Biochemist: This site on a PadR family transcriptional regulator mixes aromatic rings with charged side chains and exposed backbone. How does a minibinder cover the greasy parts while satisfying the polar ones?

The target sequence: MIRARSPSPQTKMLLTALLSRRTVWQHGYDLSEQTGLSSGTLYPILMRLNDRGMLESKWEPSQIVGRPPRKLYRLNTEGVSYAIEHSALENMSSRPLSPGQA

The starting binder, of 71 residues: SQAERNAAVVARWGRQFIALIEAEARNVEELKRAYKEMLRRLAAQNYSPKLRDQILAILSLVFDEDEKKLQ

A model of the two together, with the target as the first chain:
């Protein structure tokens, strides 16, 4: 049974990857390598996030004859907020000033 | 839902490309040829612009994956 309220572990992995380099346009294969998710798992998640208005996407022309162009992705403003909500606060080990680490 | 039906179509196109690659592509030039054939098949369909874009995106991703395997 799929619950609409929380993202899957694989979706959280993708959101974390996108958030970690939020200003960089990343193509799908780079995201596949970074997350360890195959295209068959990765692309449906990208489609869902894009359909839900969480991503910006654009095509990058190929410089090599006969190769397809690559689709690039990054989080938009709503996507950044969503990713922070679902990945960052419970796992913010990189925060320099937390109450428990003074 | 329409999003679920679109996702199923996109997945089928991805599998079809993989099957064509496995049958016919042993190097990058044959991979490019297989991609061109998939474009030809896609051009024969009357899909919405959004669905066509999604199909092109999965074909591009499969291409990158399989190109890596051939190198």
């Amino acid at each position: 049974m799929i619950r609409a309220r929380s993202p899957s572990p694989q979706t959280k992995m993708l959101l974390t990857a996108l958030l970690s380099r939020r200003t960089v346009w990343q193509h799908g294969y780079d995201l596949s390598e970074q997350t360890g998710l195959s295209s068959g798992t990765l692309y449906p998640i990208l489609m869902r996030l894009n359909d839900r208005g969480m991503l910006e996407s654009k095509w990058e022309p190929s410089q090599i004859v006969g190769r397809p162009p690559r689709k690039l992705y990054r989080l938009n403003t709503e996507g950044v907020s969503y990713a922070i909500e679902h990945s960052a606060l419970e796992n913010m080990s990189s925060r320099p000033l937390s109450p428990g680490q003074a | 839902s329409q999003a679920e039906r679109n996702a199923a179509v996109v997945a089928r196109w991805g599998r079809q490309f993989i099957a064509l690659i496995e049958a016919e592509a042993r190097n990058v030039e044959e991979l490019k040829r297989a991609y061109k054939e998939m474009l030809r098949r896609l051009a024969a369909q009357n899909y919405s612009p959004k669905l066509r874009d999604q199909i092109l995106a999965i074909l591009s991703l499969v291409f990158d994956e399989d190109e890596k395997k051939l190198q």

Structural biologist: It approaches mainly with its third helix, lying across the target's helices, strands and a loop. All the structures and binding effects here come from computation, not measurement. Each variant is compared with the template, the best binder up to that point.

Biochemist: What does phenylalanine in place of the binder's Leu61 do?

Structural biologist: It is predicted to bind much more tightly, and becomes the template. From the third helix, leucine touches target Gly28, Tyr29 and Ser39. The ring gives up Tyr29 but adds Ser32, Leu42 and Tyr43, perhaps filling the space between the target's helices better.

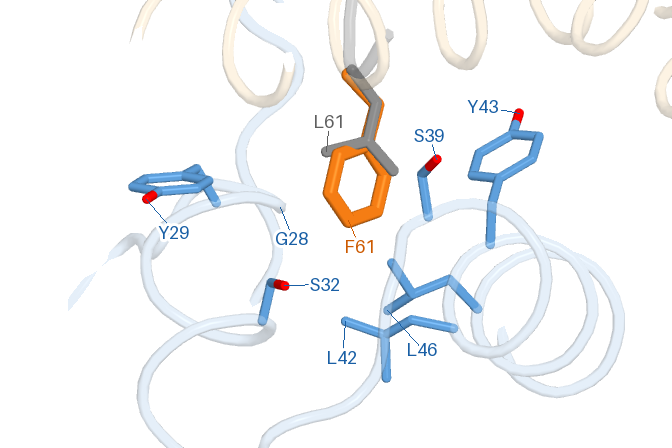
Phenylalanine (new, orange) in place of Leu61 (old, gray), with target residues in blue, including Gly28, Ser32, Leu42 and Tyr43. The close-ups each come from a single predicted structure, whose polar contacts are dashed; only those that persist from model to model count as bonds in the text.

Biochemist: And histidine in place of Glu65, a turn further along?

Structural biologist: Computed binding goes down sharply. Glutamate hydrogen-bonds to the backbone and side chain of target Ser39, a job that suits a carboxylate. Histidine retains only the packing against target Tyr29, and binder Gln54 loses its backbone hydrogen bond to target Tyr43.

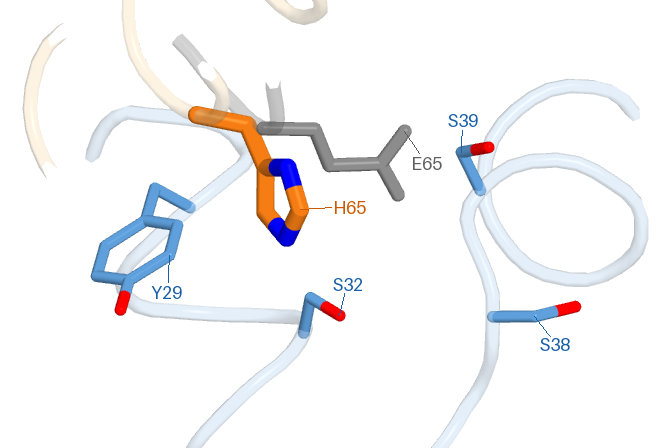
Histidine in place of Glu65, near target Tyr29 and Ser39.

Biochemist: What about leucine in place of Glu65?

Structural biologist: This also underperforms badly in silico. Leucine still meets target Tyr29, but its hydrocarbon side chain cannot hydrogen-bond to Ser39, which probably accounts for the loss.

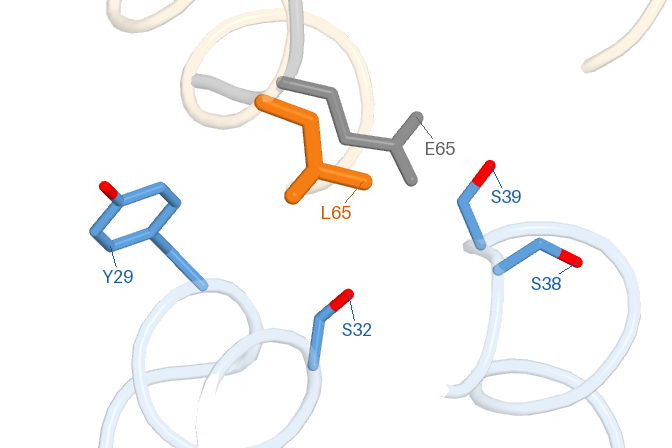
Leucine in place of Glu65, near target Tyr29 and Ser39.

Biochemist: Suppose valine goes in place of Ala34, and leucine in place of Phe61.

Structural biologist: The pair is predicted to bind more weakly. Position 34, in the second helix, has no consistent target contact either way. Leucine regains target Tyr29 and gives up Ser32, Leu42 and Tyr43. That could be the cause, but the substitutions aren't separated here.

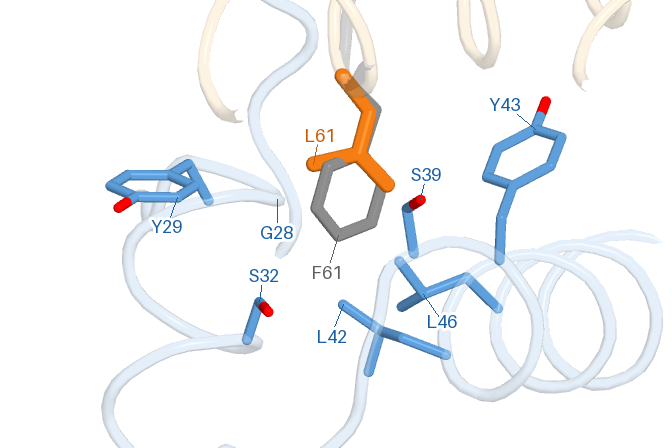
Leucine in place of Phe61, among target Tyr29, Ser32, Leu42 and Tyr43.

Biochemist: How about threonine in place of Ile18, with tyrosine in place of Phe63?

Structural biologist: That variant outperforms the template in silico, so both substitutions carry forward. Neither residue at 18, in the first helix, makes lasting contact with the target. In the third helix, tyrosine lies against target Arg67 and Pro68 just as phenylalanine does. The contacts don't explain the gain.

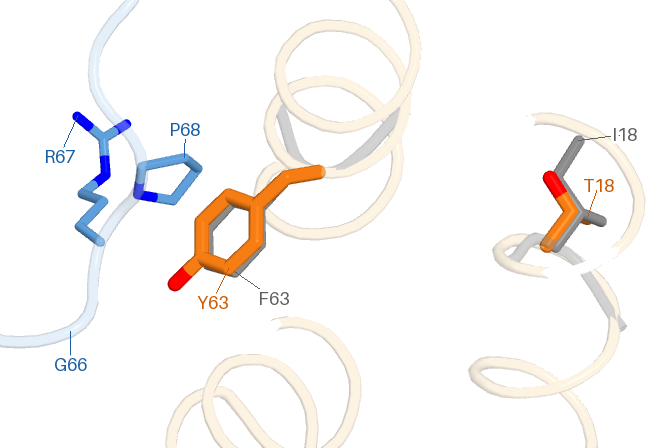
Tyrosine in place of Phe63 and threonine in place of Ile18, with target Arg67 and Pro68.

Biochemist: What happens with glutamate in place of Lys32, in the second helix?

Structural biologist: Computed binding is about level, and the template stays. The hydrogen bond to target Val65's backbone goes, as does binder Ser60's contact with target Pro68, while packing against target Gly66 survives. A positive charge seems dispensable here.

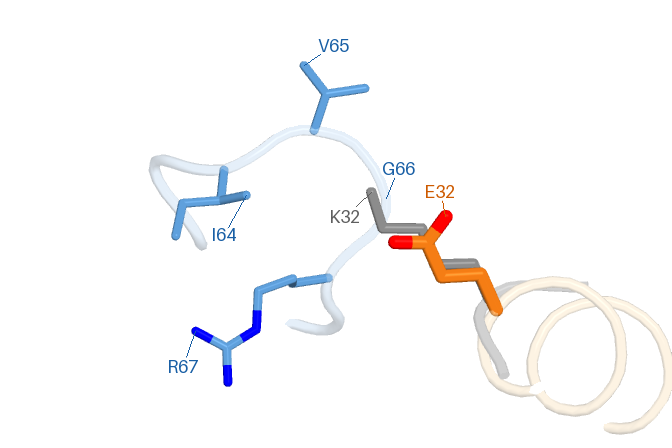
Glutamate in place of Lys32, beside target Val65 and Gly66.

Biochemist: And leucine in place of Lys68, near the end of the third helix?

Structural biologist: It is predicted to destabilize the complex severely. Lysine rests against target Tyr29, whereas leucine touches target Pro69 in the loop. That change of partner suggests the binder sits differently.

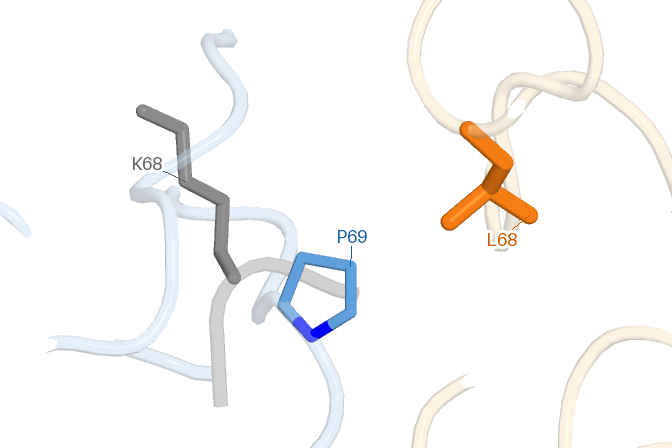
Leucine in place of Lys68, with target Pro69 and the old binder overlaid on the new pose.

Biochemist: Take glutamate in place of Ala57, together with leucine in place of Phe61.

Structural biologist: Computed binding goes far down. Alanine, in the third helix, nestles among target Tyr43, Trp59 and Lys71. Glutamate adds hydrogen bonds to target Tyr43 and Tyr73 and a salt bridge to Lys71, but these may not repay stripping water from a charge. Leucine also loses target Ser32 and Leu42, and binder Val10 loses target Met47, so this variant alone can't assign blame.

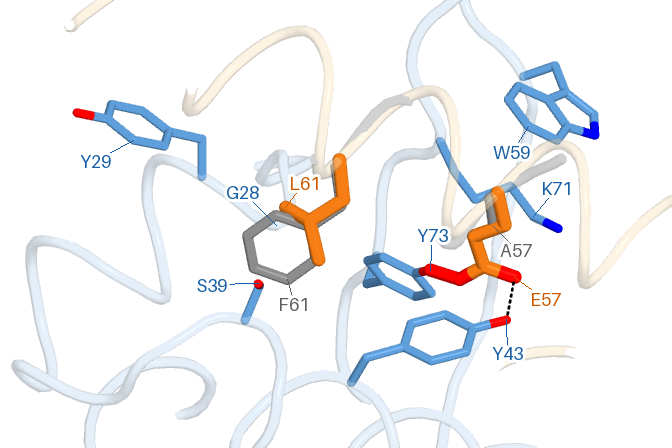
Glutamate in place of Ala57 and leucine in place of Phe61, with target Tyr43, Trp59, Lys71 and Tyr73.

Biochemist: What of phenylalanine in place of Ser60, midway along that helix?

Structural biologist: It underperforms by a wide margin in silico. Serine fits against target Pro68 and hydrogen-bonds to Pro69's backbone. A bulky ring may not fit, but the variant can't be placed reliably on the target, so its contacts are unknown.

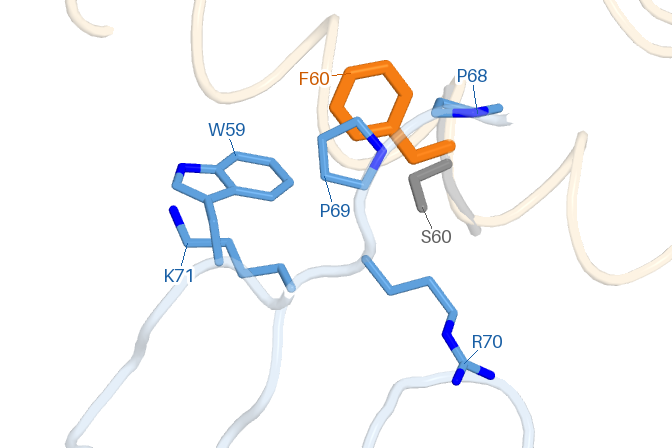
Phenylalanine in place of Ser60, with target Trp59, Pro68 and Pro69.

Biochemist: And histidine in place of Tyr35, plus glutamate in place of Ile58?

Structural biologist: That variant is predicted to bind far more weakly. Position 35, in the second helix, still touches target Pro68, and 58, in the third, still touches target Tyr43. But binder Glu65 loses its hydrogen bonds to target Ser39, and binder Ser60 leaves Pro68. New contacts, including a salt bridge from binder Lys68 to target Glu33, apparently don't compensate. A charge may be unwelcome against Tyr43, though either substitution could be responsible.

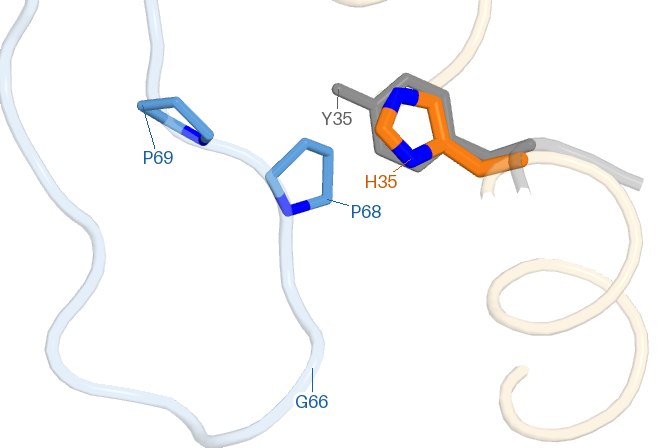
Histidine in place of Tyr35, beside target Gly66, Pro68 and Pro69.

Biochemist: What does leucine in place of Phe61 do alone in this template?

Structural biologist: Computed binding is essentially unchanged, and phenylalanine stays. Leucine again trades target Ser32, Leu42 and Tyr43 for Tyr29, and binder Ala57 loses target Lys71. The ring's advantage therefore seems to depend on the rest of the binder. This also points to Glu57 as the main liability in the earlier pair.

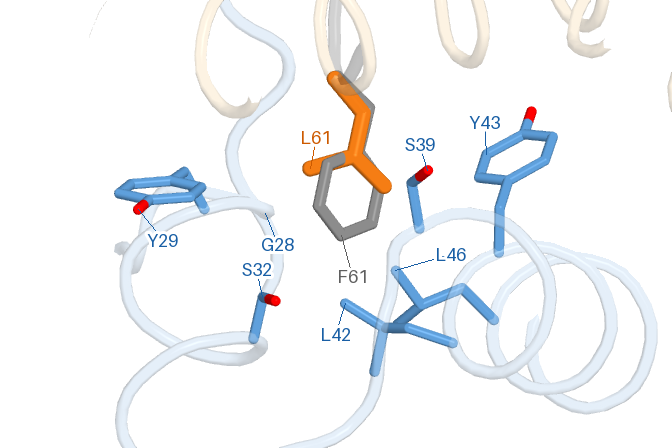
Leucine in place of Phe61, among target Tyr29, Ser32, Leu42 and Tyr43.

Biochemist: How does threonine in place of Lys68 fare?

Structural biologist: It roughly matches the template in silico and isn't kept. Like lysine, and unlike leucine, threonine contacts target Tyr29. Keeping that contact may matter more than the charge.

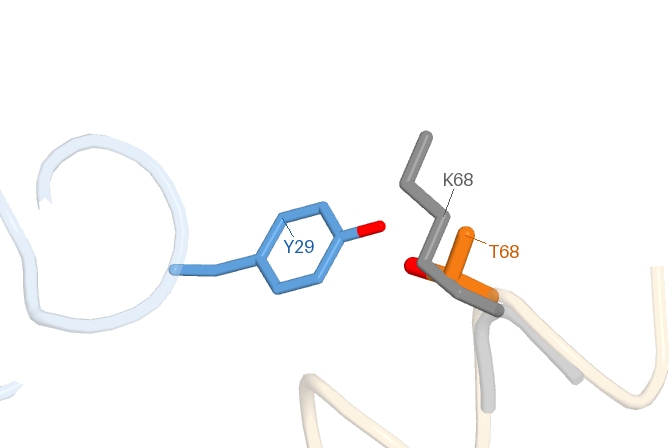
Threonine in place of Lys68, beside target Tyr29.

Biochemist: And tyrosine in place of Phe61?

Structural biologist: It is predicted to bind more weakly. Tyrosine hydrogen-bonds to target Ser32 and exchanges Leu42 for Tyr29, while binder Asp64 gains a hydrogen bond to target His27. However, binder Glu65 loses target Ser39 entirely. Accommodating the hydroxyl may disturb a more valuable neighbouring interaction.

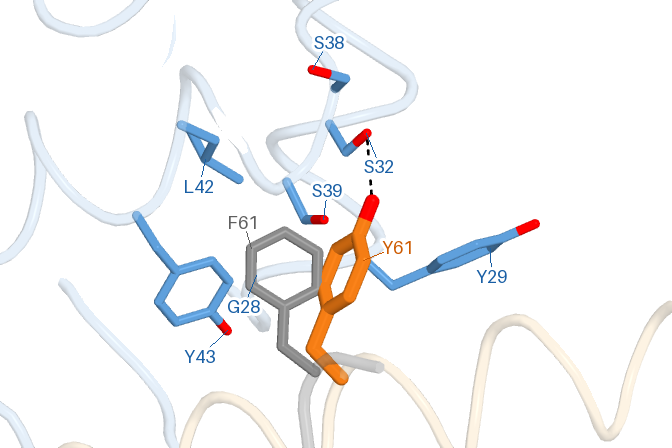
Tyrosine in place of Phe61, among target Tyr29, Ser32, Ser39 and Leu42.

Biochemist: Consider valine in place of Lys50, with glutamine in place of Tyr63.

Structural biologist: Together they are predicted to destabilize the complex greatly. Valine, early in the third helix, forfeits lysine's salt bridge to target Asp51. Glutamine keeps target Pro68 but not Arg67, and binder Lys32 lets go of target Val65 and Gly66. The cost could come from either end.

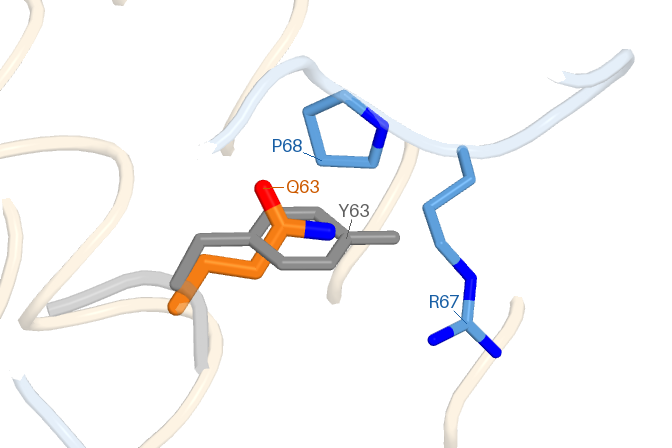
Glutamine in place of Tyr63, beside target Arg67 and Pro68.

Biochemist: What about asparagine in place of Lys32?

Structural biologist: Computed binding holds about steady, so lysine remains. Like glutamate, asparagine touches target Gly66 without the hydrogen bond to Val65, suggesting that bond contributes little.

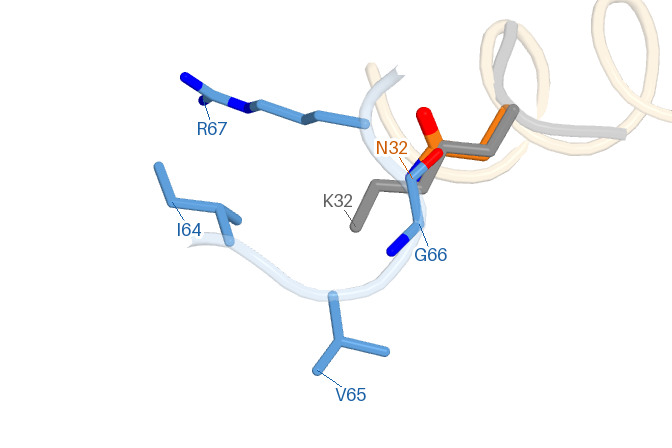
Asparagine in place of Lys32, beside target Val65 and Gly66.

Biochemist: And leucine in place of Glu65, now that the template carries Thr18 and Tyr63?

Structural biologist: Computed binding goes down here too. Leucine keeps target Tyr29 and loses Ser39, and binder Gln54's backbone loses its hydrogen bond to target Tyr43. Packing alone seems a poor replacement for the carboxylate.

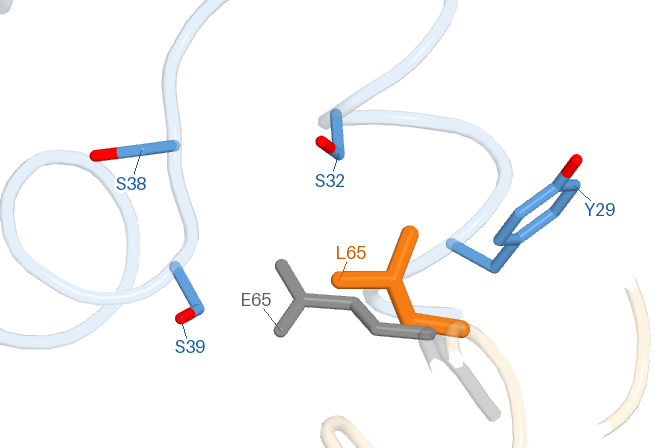
Leucine in place of Glu65, near target Tyr29 and Ser39.

Biochemist: What follows from isoleucine in place of Tyr63?

Structural biologist: The variant underperforms heavily in silico. Isoleucine touches target Pro68 but misses Arg67, which also loses its salt bridge to binder Asp64. Binder Lys32 and Ser60 lose contacts with the same loop. A flat ring probably supports the arginine in a way a branched chain cannot.

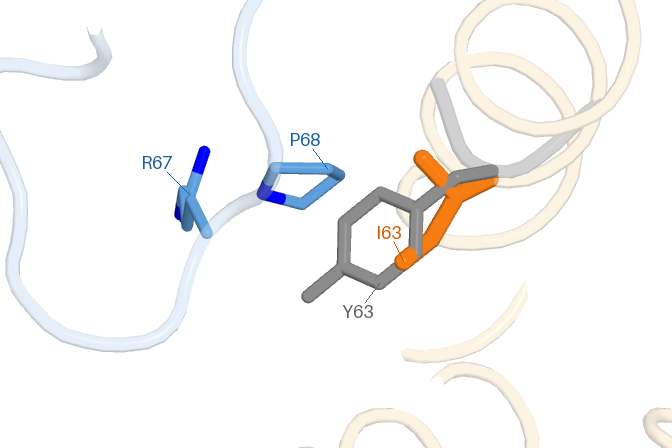
Isoleucine in place of Tyr63, beside target Arg67 and Pro68.

Biochemist: And phenylalanine in place of Ile58?

Structural biologist: It is predicted to stabilize the complex, and is kept. Isoleucine reaches only target Tyr43, while the ring also covers Ser39 and Gly40, where glycine's lack of a side chain plausibly leaves room. Binder Gln54 gains a hydrogen bond to target Asp51, and binder Asp64 gains packing against target Arg70.

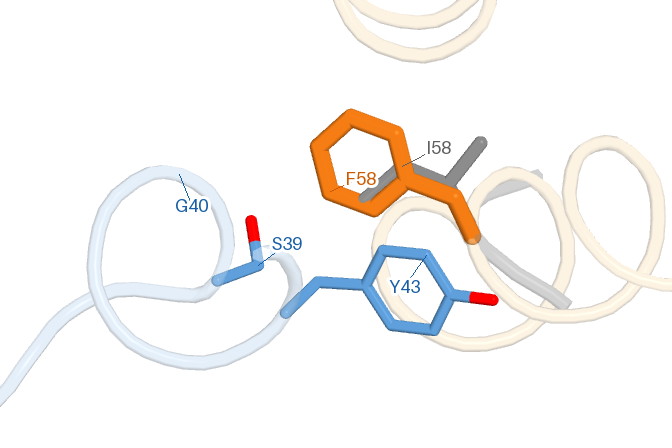
Phenylalanine in place of Ile58, with target Ser39, Gly40 and Tyr43.

Biochemist: Which design comes out best overall?

Structural biologist: The one carrying Thr18, Phe58, Phe61 and Tyr63. It is predicted to bind far more tightly than the starting binder, with a confidently modelled interface.

Its sequence: SQAERNAAVVARWGRQFTALIEAEARNVEELKRAYKEMLRRLAAQNYSPKLRDQILAFLSFVYDEDEKKLQ

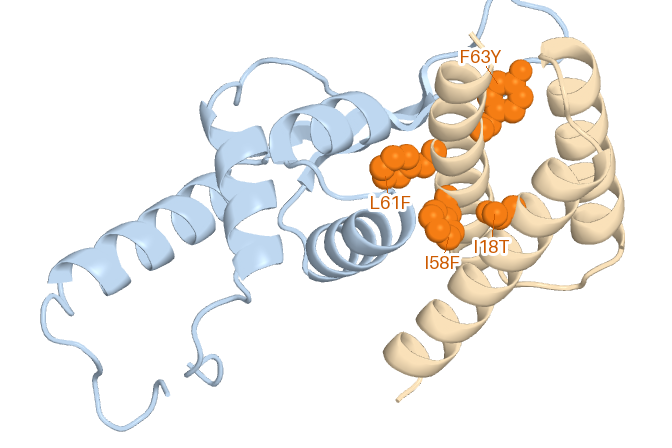
The final complex, with the target pale blue, the binder pale orange and side chains that differ from the start as orange spheres.

Biochemist: So what does this target want from a binder?

Structural biologist: The predictions favor a helix that combines aromatic packing with well-placed polar groups. They favor phenylalanine at binder position 58, over target Gly40 and Tyr43, and at 61, reaching target Leu42, although leucine matches it at 61 in one setting. They also favor an aromatic ring at 63 against target Arg67 and Pro68, and glutamate at 65 to hydrogen-bond with target Ser39.

Binder positions 57 and 60 seem best kept small, and 68 accepts lysine or threonine against target Tyr29, while 32 tolerates other polar residues. Salt bridges from binder Lys50, Asp53, Asp64 and Glu67 complete the modelled interface, though their individual worth is untested.

The predictions argue against histidine or leucine at 65, leucine at 68, tyrosine at 61, isoleucine at 63, a bulky ring at 60, and probably glutamate at 57. Extra hydrogen bonds don't guarantee better computed binding, especially when existing ones are lost.